# Edits to a nanobody against a Balneolaceae response regulator

The target is a response regulator from Balneolaceae, or possibly one domain of it.

Target sequence: MEIFIVEDDRVLQLMLKKMVERLGHHVSGTAINGSEATKEIITSTPDLLLMDIQLKDDIDGIQVVESVKKELDIPVIYITGNSDFKFQERANSFGYIDYLIKPISFETLTKSISKVNGIG

Starting nanobody, numbered sequentially rather than by an antibody scheme: DVQLVESGGGSVQAGGSLRLSCAASGKIRHNYVLGWFRQAPGKEREGVAAGTPITGNTYYADSVKGRFTVSLDNAENTVYLQMNSLKPEDTALYYCAAGQPRLLESFLGGNPAYWGQGTQVTVSS

Here is the predicted structure of the unmutated complex.
Amino acid sequence: MEIFIVEDDRVLQLMLKKMVERLGHHVSGTAINGSEATKEIITSTPDLLLMDIQLKDDIDGIQVVESVKKELDIPVIYITGNSDFKFQERANSFGYIDYLIKPISFETLTKSISKVNGIG
Amino acid sequence: DVQLVESGGGSVQAGGSLRLSCAASGKIRHNYVLGWFRQAPGKEREGVAAGTPITGNTYYADSVKGRFTVSLDNAENTVYLQMNSLKPEDTALYYCAAGQPRLLESFLGGNPAYWGQGTQVTVSS
């Protein structure tokens, strides 16, 4: 499975990449801000998005997903430090597989990814 | 490359049912859209129904809503089209198609990258 990671903290991004690879999946790309994420996701058409909500530019991860879903039908797992119910409601309006609050463990990520259809 | 093989076509009287299947093989990605198009003699090809296996989302043309059902078997890389309450207007050559994970309405309105050979469905009055 080709997985795209959007995370503005480079240490966390590398940690997520290593977790994804340990599961036997491939990281098709990474991004640290919303405008870059949107362009790269639409171009590379990954199988799954791991999406942080708070990003470095004025485009948050939910807006990225909104823009992507105007073009593509891709499953999303949010991984965020934001527990505000209002953001989760916004995220839910565009659909997601799971909404994970940081910090996350390898076991939590494994369980969440296993919810994606067609993942064996 | 992706290869698509349709089966299940045939002749049926109006009001009857048929089930089409399409087996996909080759380098199919988990996120590809699978769908059905049809072409009646002398008419342009039209999108009928589609689904994205990895999300489970489905979409139907207005002319078949409520009568046709798409189902997806991720383990077998197979898409099915259950056609109920068939009408003579449904007579066409039915094609399976596959492509990038576009929105399903856009998929049915576009030109997907991969096509099957087609299976004939004939509905007599």

Nothing here is measured: all structures and outcomes are computed predictions.

## H30F, I54V and T55N

The predicted consequence of H30F, I54V and T55N for complex formation is a loss. In the starting binder, His30 grazes the target, Ile54 rests against target Asp47, Pro75 and Val116, and Thr55 hydrogen-bonds to target Asp73. The candidate has no reliable pose, but the shorter valine may cover its patch less fully. The starting design remains the incumbent.

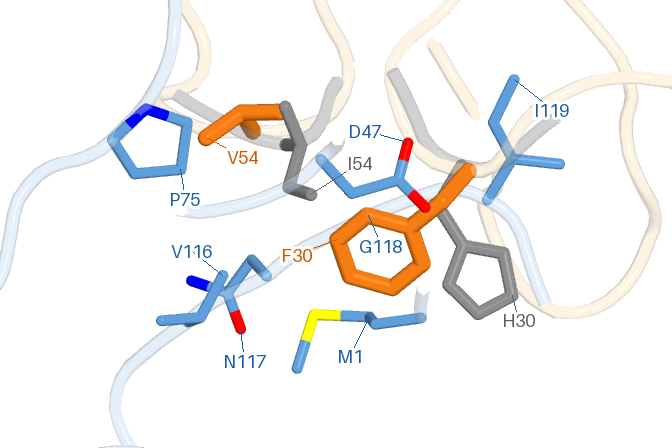
H30F and I54V near target Met1, Asp47, Pro75 and Val116, with old side chains gray, new ones orange and target residues blue. Throughout, dashed lines are the polar contacts of just the one model drawn; a bond that most other predictions lack is treated as absent in the text.

## R29Y and Q100E

With R29Y and Q100E, the binder is expected to bind less readily. Its Arg29 forms a salt bridge with target Asp47 and hydrogen-bonds to target Thr45, whereas its Gln100 has no lasting partner. The new contacts are uncertain, but tyrosine lacks the charge to pair with aspartate. Neither edit is kept.

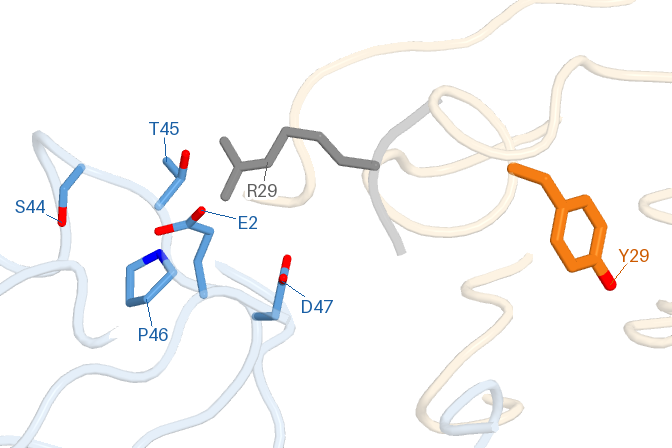
R29Y overlaid on the incumbent's pose, near target Thr45 and Asp47.

## R29N, P101V and L103E

In this model, R29N, P101V and L103E appear to leave the binder worse at binding, and the incumbent stands. Besides removing the Arg29 charge, the edits replace binder Pro101 and Leu103, whose backbones bond to those of target Asp73 and Glu71, respectively. No dependable pose emerges; a glutamate may be repelled by this acidic stretch.

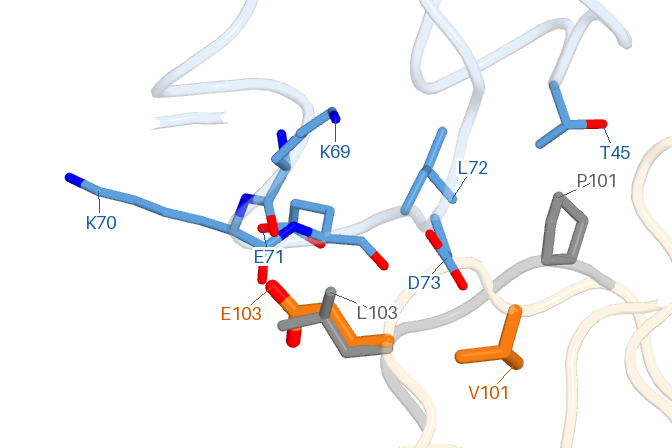
L103E and P101V overlaid on the incumbent's pose, near target Thr45 and Lys69 to Asp73.

## H30R, T52S and L103Q

In short, H30R, T52S and L103Q give much better predicted binding, and this candidate becomes the incumbent. Where binder Leu103 lies against target Lys70, Glu71 and Leu72, Gln103 adds hydrogen bonds to the target backbone at Lys69 and Leu72, keeping the backbone bond with Glu71. An amide plausibly suits these exposed peptide groups, although no edit is isolated. Binder Arg30 remains peripheral, Ser52 lacks the threonine's hydrogen bond to target Asp73, and binder Asn57 stops packing against that aspartate.

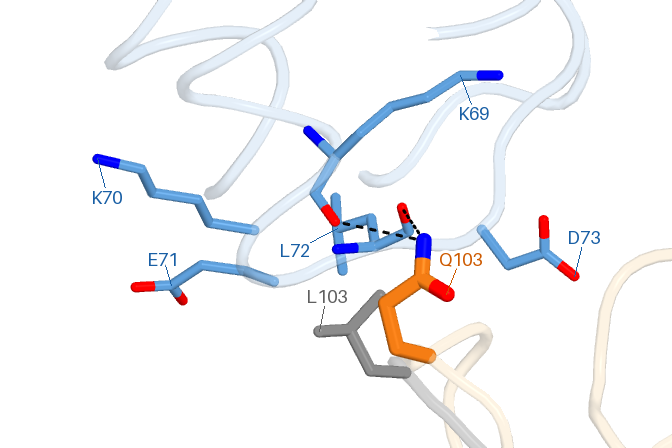
L103Q beside target Lys69 to Asp73.

## R102Y and L104Y

For R102Y and L104Y, the computed effect on complex formation is a large loss, and both are dropped. Binder Arg102 only brushes target Glu71 to Asp73, and binder Leu104 only Asp73. These faint contacts do not explain the result, and the candidate cannot be placed reliably.

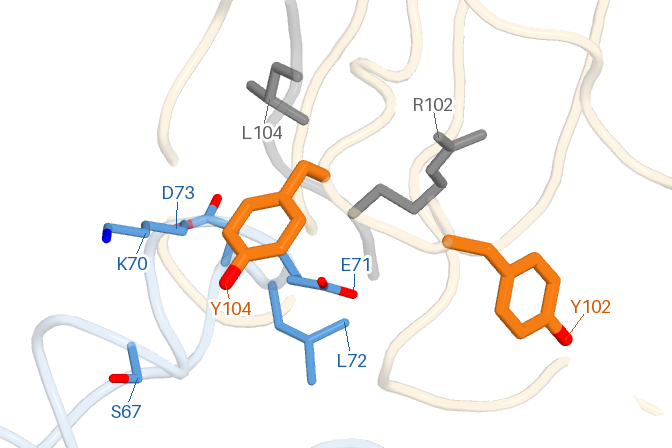
R102Y and L104Y overlaid on the incumbent's pose, near target Lys70 to Asp73.

## N31I, S52M and L104Y

Carrying N31I, S52M and L104Y, the binder is predicted to bind far less readily. Its Asn31 hydrogen-bonds to target Asp47 and the Thr45 backbone, which an isoleucine side chain cannot do. The other edits add bulk where the binder skims target Asp73. Either change could matter, but the pose is unresolved. The incumbent is retained.

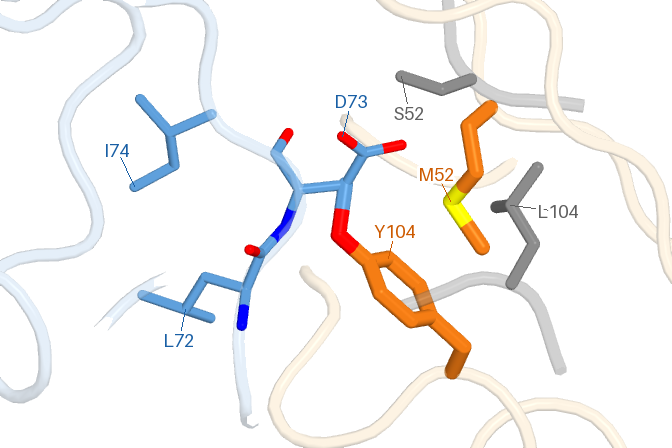
L104Y and S52M near target Leu72, Asp73 and Ile74.

## R30L and N57F

As modelled, R30L and N57F leave the binder much worse at binding, and neither is carried forward. Binder Arg30 makes only glancing contact, while Asn57 hydrogen-bonds to target Asp73. With no trustworthy pose to inspect, one inference is that phenylalanine deprives that carboxylate of a polar partner.

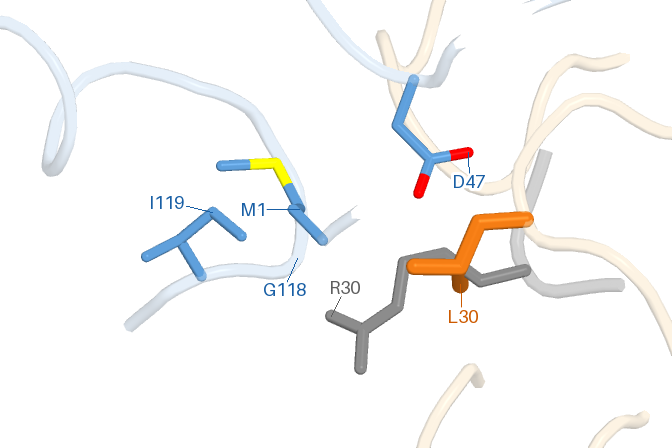
R30L overlaid on the incumbent's pose, near target Met1, Asp47, Gly118 and Ile119.

## R29L, N31R and R102A

The prediction for R29L, N31R and R102A is, in brief, much worse binding. The edits remove both Arg29 and Asn31, the binder side chains that bond to target Thr45 and Asp47, along with the lightly engaged binder Arg102. An arginine at position 31 apparently does not compensate, and no settled pose results. The incumbent stays.

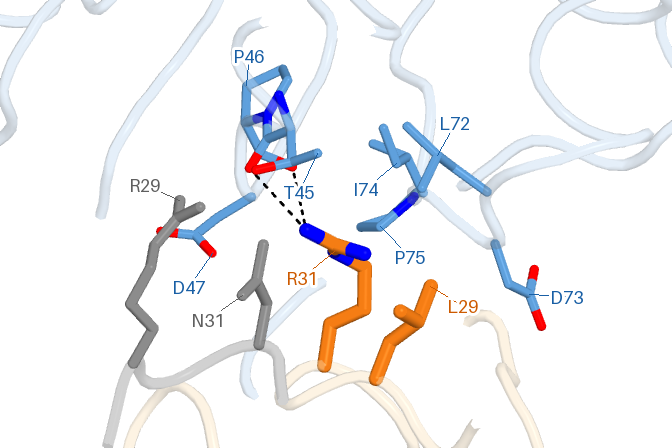
N31R and R29L near target Thr45 to Asp47 and Leu72 to Pro75.

## R30H, P53R and Q103L

The modelled consequence of R30H, P53R and Q103L is a large loss in complex formation, so the incumbent holds. Binder positions 30 and 103 revert to their starting residues, giving up the glutamine's amide. Binder Pro53, whose backbone bonds to target Asn117, may also hold CDR2 in a shape that arginine does not. The candidate's own contacts are undetermined.

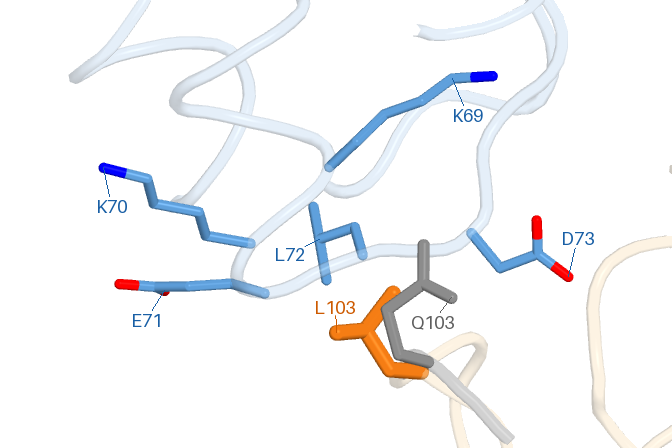
Q103L beside target Lys69 to Asp73.

## P53H and G56L

With P53H and G56L, the binder is expected to engage the target far less readily. Both Pro53 and Gly56 sit in its CDR2 beside target Asn117, the glycine only just in contact. Proline and glycine have distinctive backbone preferences, so the loop may be distorted, though no firm pose confirms this. Both edits are discarded.

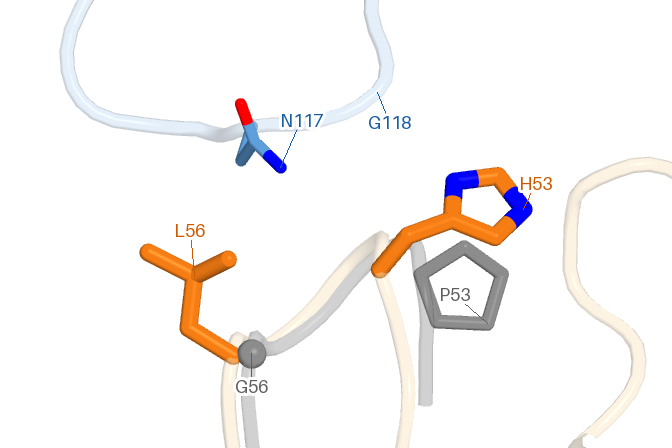
P53H and G56L near target Asn117 and Gly118.

## R102L and S106K

In this model, R102L and S106K appear to make the binder better at binding, and both enter the incumbent. Binder Ser106 has no persistent contact, whereas Lys106 lies against target Glu71 and forms a salt bridge with it. That pairing is a plausible cause, though not isolated, since binder Leu102 touches as lightly as the arginine. Elsewhere, binder Arg30 settles against target Asp47, and binder Gln103 trades packing against target Asp73 for Lys69.

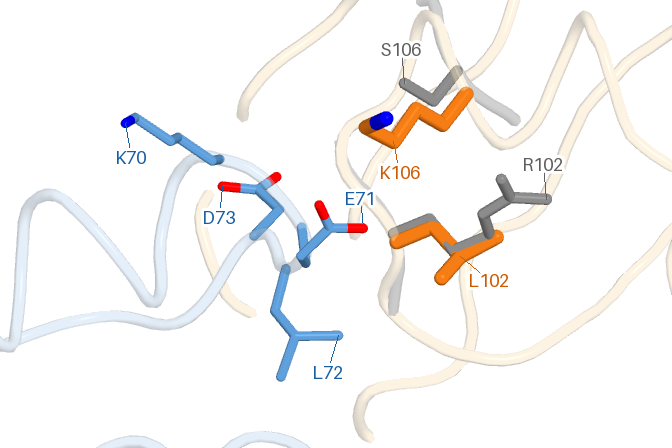
R102L and S106K near target Lys70 to Asp73.

## R29K, I54T and L102I

In short, R29K, I54T and L102I give much weaker predicted binding, and none is kept. Despite its charge, binder Lys29 holds neither target Thr45 nor Asp47, suggesting that arginine's reach and branched hydrogen-bond donors matter. Binder Thr54 retains target Pro75 and the backbone bond with Asn117, but loses Asp47 and Val116. Binder Ile102 remains marginal, Arg30 loosens from target Asp47, and framework Asn74 gains contact with target Gly118.

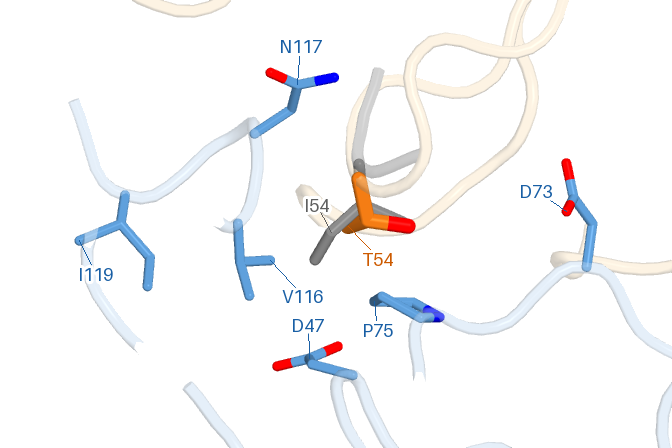
I54T near target Asp47, Pro75, Val116 and Asn117.

## S52P and T55Q

For S52P and T55Q, the predicted effect on complex formation is a large loss. Binder Thr55 hydrogen-bonds to target Asp73 and nestles against Asp73, Ile74 and Pro75, while binder Ser52 just reaches the aspartate. Glutamine may be too long, and proline may bend the loop, but the candidate's placement is uncertain. The incumbent is unchanged.

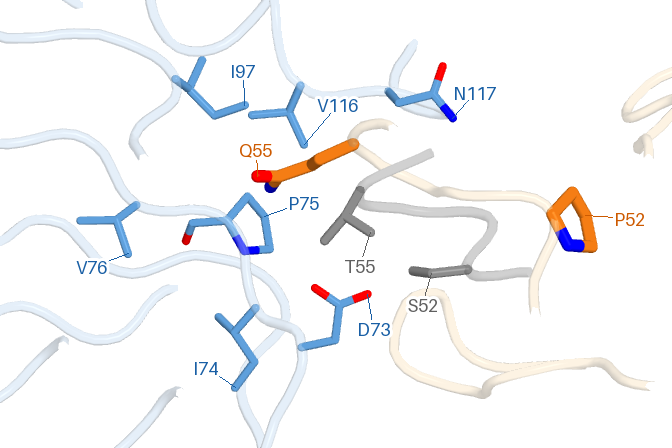
T55Q and S52P overlaid on the incumbent's pose, near target Asp73, Ile74 and Pro75.

## I54H and T55K

Bearing I54H and T55K, the binder is computed to bind far less readily, and the incumbent remains. Its His54 hydrogen-bonds to target Asp73 and keeps Pro75, but gives up isoleucine's contacts with Asp47, Val116 and Asn117. Binder Lys55 forms a salt bridge with target Asp73, yet loses Ile74 and Pro75 and approaches the like-charged target Lys69. The pose shifts, and binder Asn57 loses its hydrogen bond. New polar contacts apparently cannot repay the lost fit.

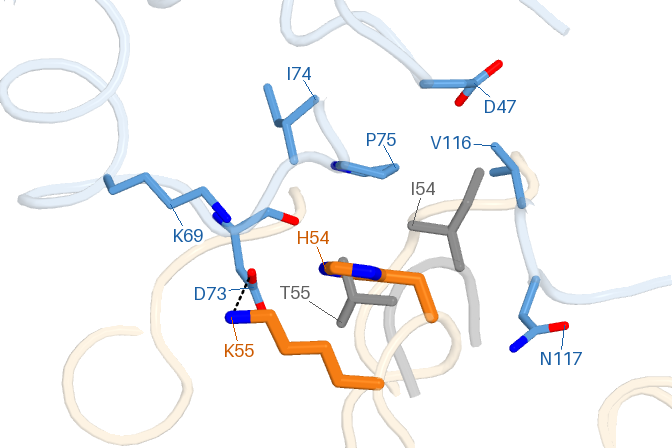
I54H and T55K near target Lys69, Asp73, Pro75 and Val116.

## L102R and Q103L

As modelled, the reversions L102R and Q103L leave the binder much worse at binding, and neither is adopted. Binder position 102 makes faint contact either way. Binder Leu103 keeps the backbone bond with target Glu71 and leans on Lys70, but loses the hydrogen bonds to target Lys69 and Leu72. This again suggests a preference for glutamine, without excluding a role for position 102.

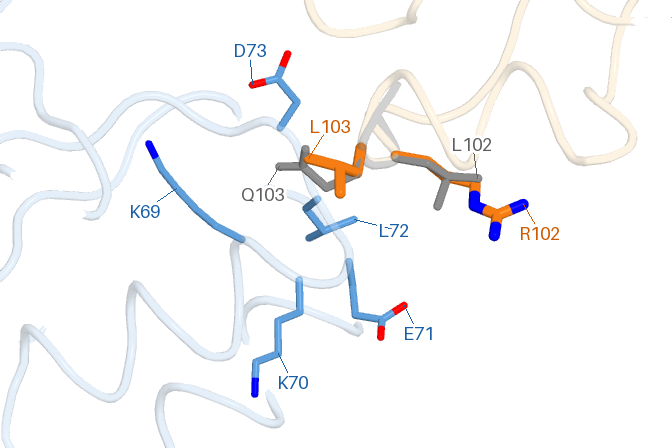
Q103L and L102R beside target Lys69 to Asp73.

## R29A, S52T and P101I

The prediction for R29A, S52T and P101I is, briefly, much poorer binding, so the incumbent stands. Alanine cannot reproduce the bonds from binder Arg29 to target Thr45 and Asp47. Replacing binder Pro101 may also loosen its backbone pairing with target Asp73, while Thr52 restores the binder's starting residue. No credible pose is available to distinguish these effects.

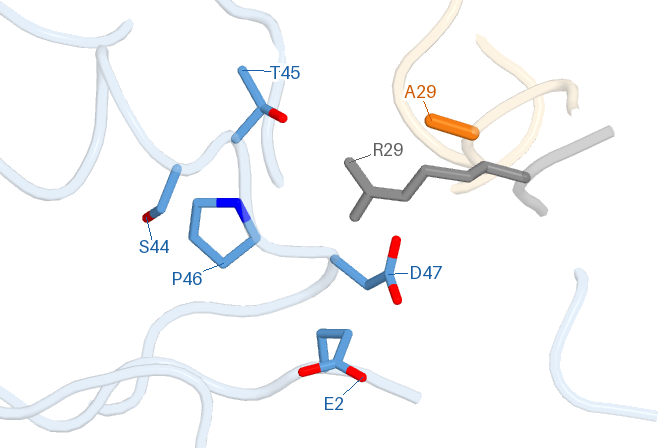
R29A near target Thr45, Pro46 and Asp47.

## R30I and F107W

With R30I and F107W, the binder is predicted to bind more readily, and both edits are kept. Its Ile30 rests against target Met1 and Asp47 as the arginine does, and position 107 has no stable contact before or after, so direct contacts do not explain the gain. Elsewhere, binder Ser52 now hydrogen-bonds to target Asp73 and binder Leu104 packs against it, while Gln103 loses its hydrogen bonds to target Lys69 and Leu72.

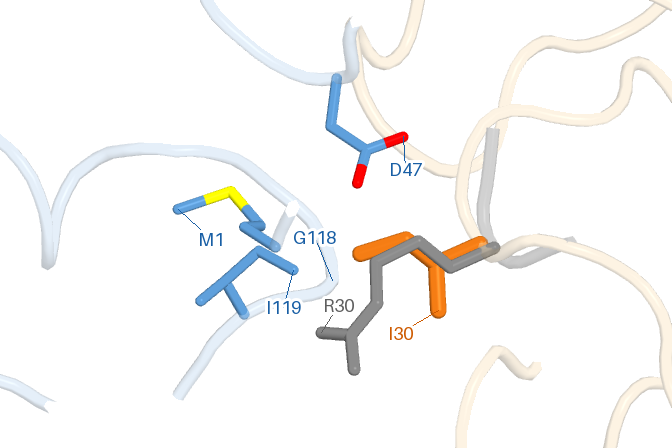
R30I near target Met1, Asp47, Gly118 and Ile119.

## H30I, T52S, R102L, L103Q, S106K and F107W together

The best design overall carries these six changes. It is predicted to bind far better than the starting nanobody, and its interface is modelled with confidence.

Final sequence: DVQLVESGGGSVQAGGSLRLSCAASGKIRINYVLGWFRQAPGKEREGVAAGSPITGNTYYADSVKGRFTVSLDNAENTVYLQMNSLKPEDTALYYCAAGQPLQLEKWLGGNPAYWGQGTQVTVSS

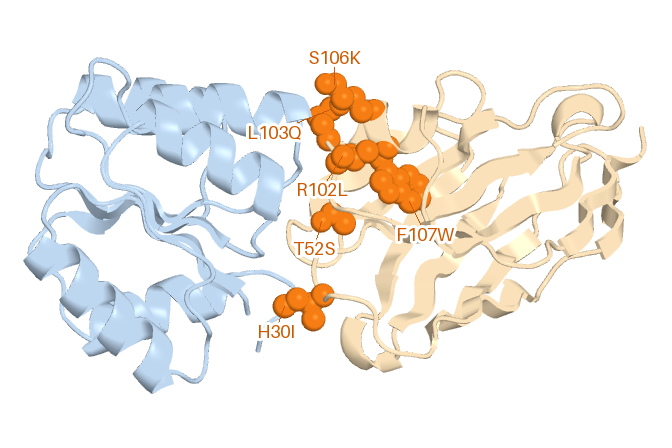
The whole final complex, with the target pale blue, the binder pale orange and side chains that differ from the start as orange spheres.

## What the target wants from a binder

Every candidate combines edits, so preferences at single positions are inferences. In CDR1, the predictions favor Arg29 and Asn31 as hydrogen-bonding partners for target Thr45 and Asp47, with the arginine also supplying a salt bridge. Binder position 30 accommodates arginine or isoleucine.

In CDR2, they favor compact polar side chains (Ser52, Thr55 and Asn57) around target Asp73. Beside these, hydrophobic Ile54 covers target Pro75 and Val116, and the binder backbone at Pro53 and Ile54 bonds to target Asn117.

In CDR3, they favor Pro101 and Gln103, whose backbones pair with target Asp73 and Glu71, and a positive Lys106 opposite that glutamate. Candidates with glutamine at 103 fare better than their leucine counterparts, although its bonds to target Lys69 and Leu72 are absent from the final design and may not be the whole reason.

The predictions disfavor candidates that replace binder Arg29, even with lysine, exchange Ile54 or either interface proline, put bulky residues in CDR2, or place tyrosine at 104. An added salt bridge is favored where the surrounding fit survives, as with Lys106, and not where it comes with lost packing and a nearby like charge, as with Lys55.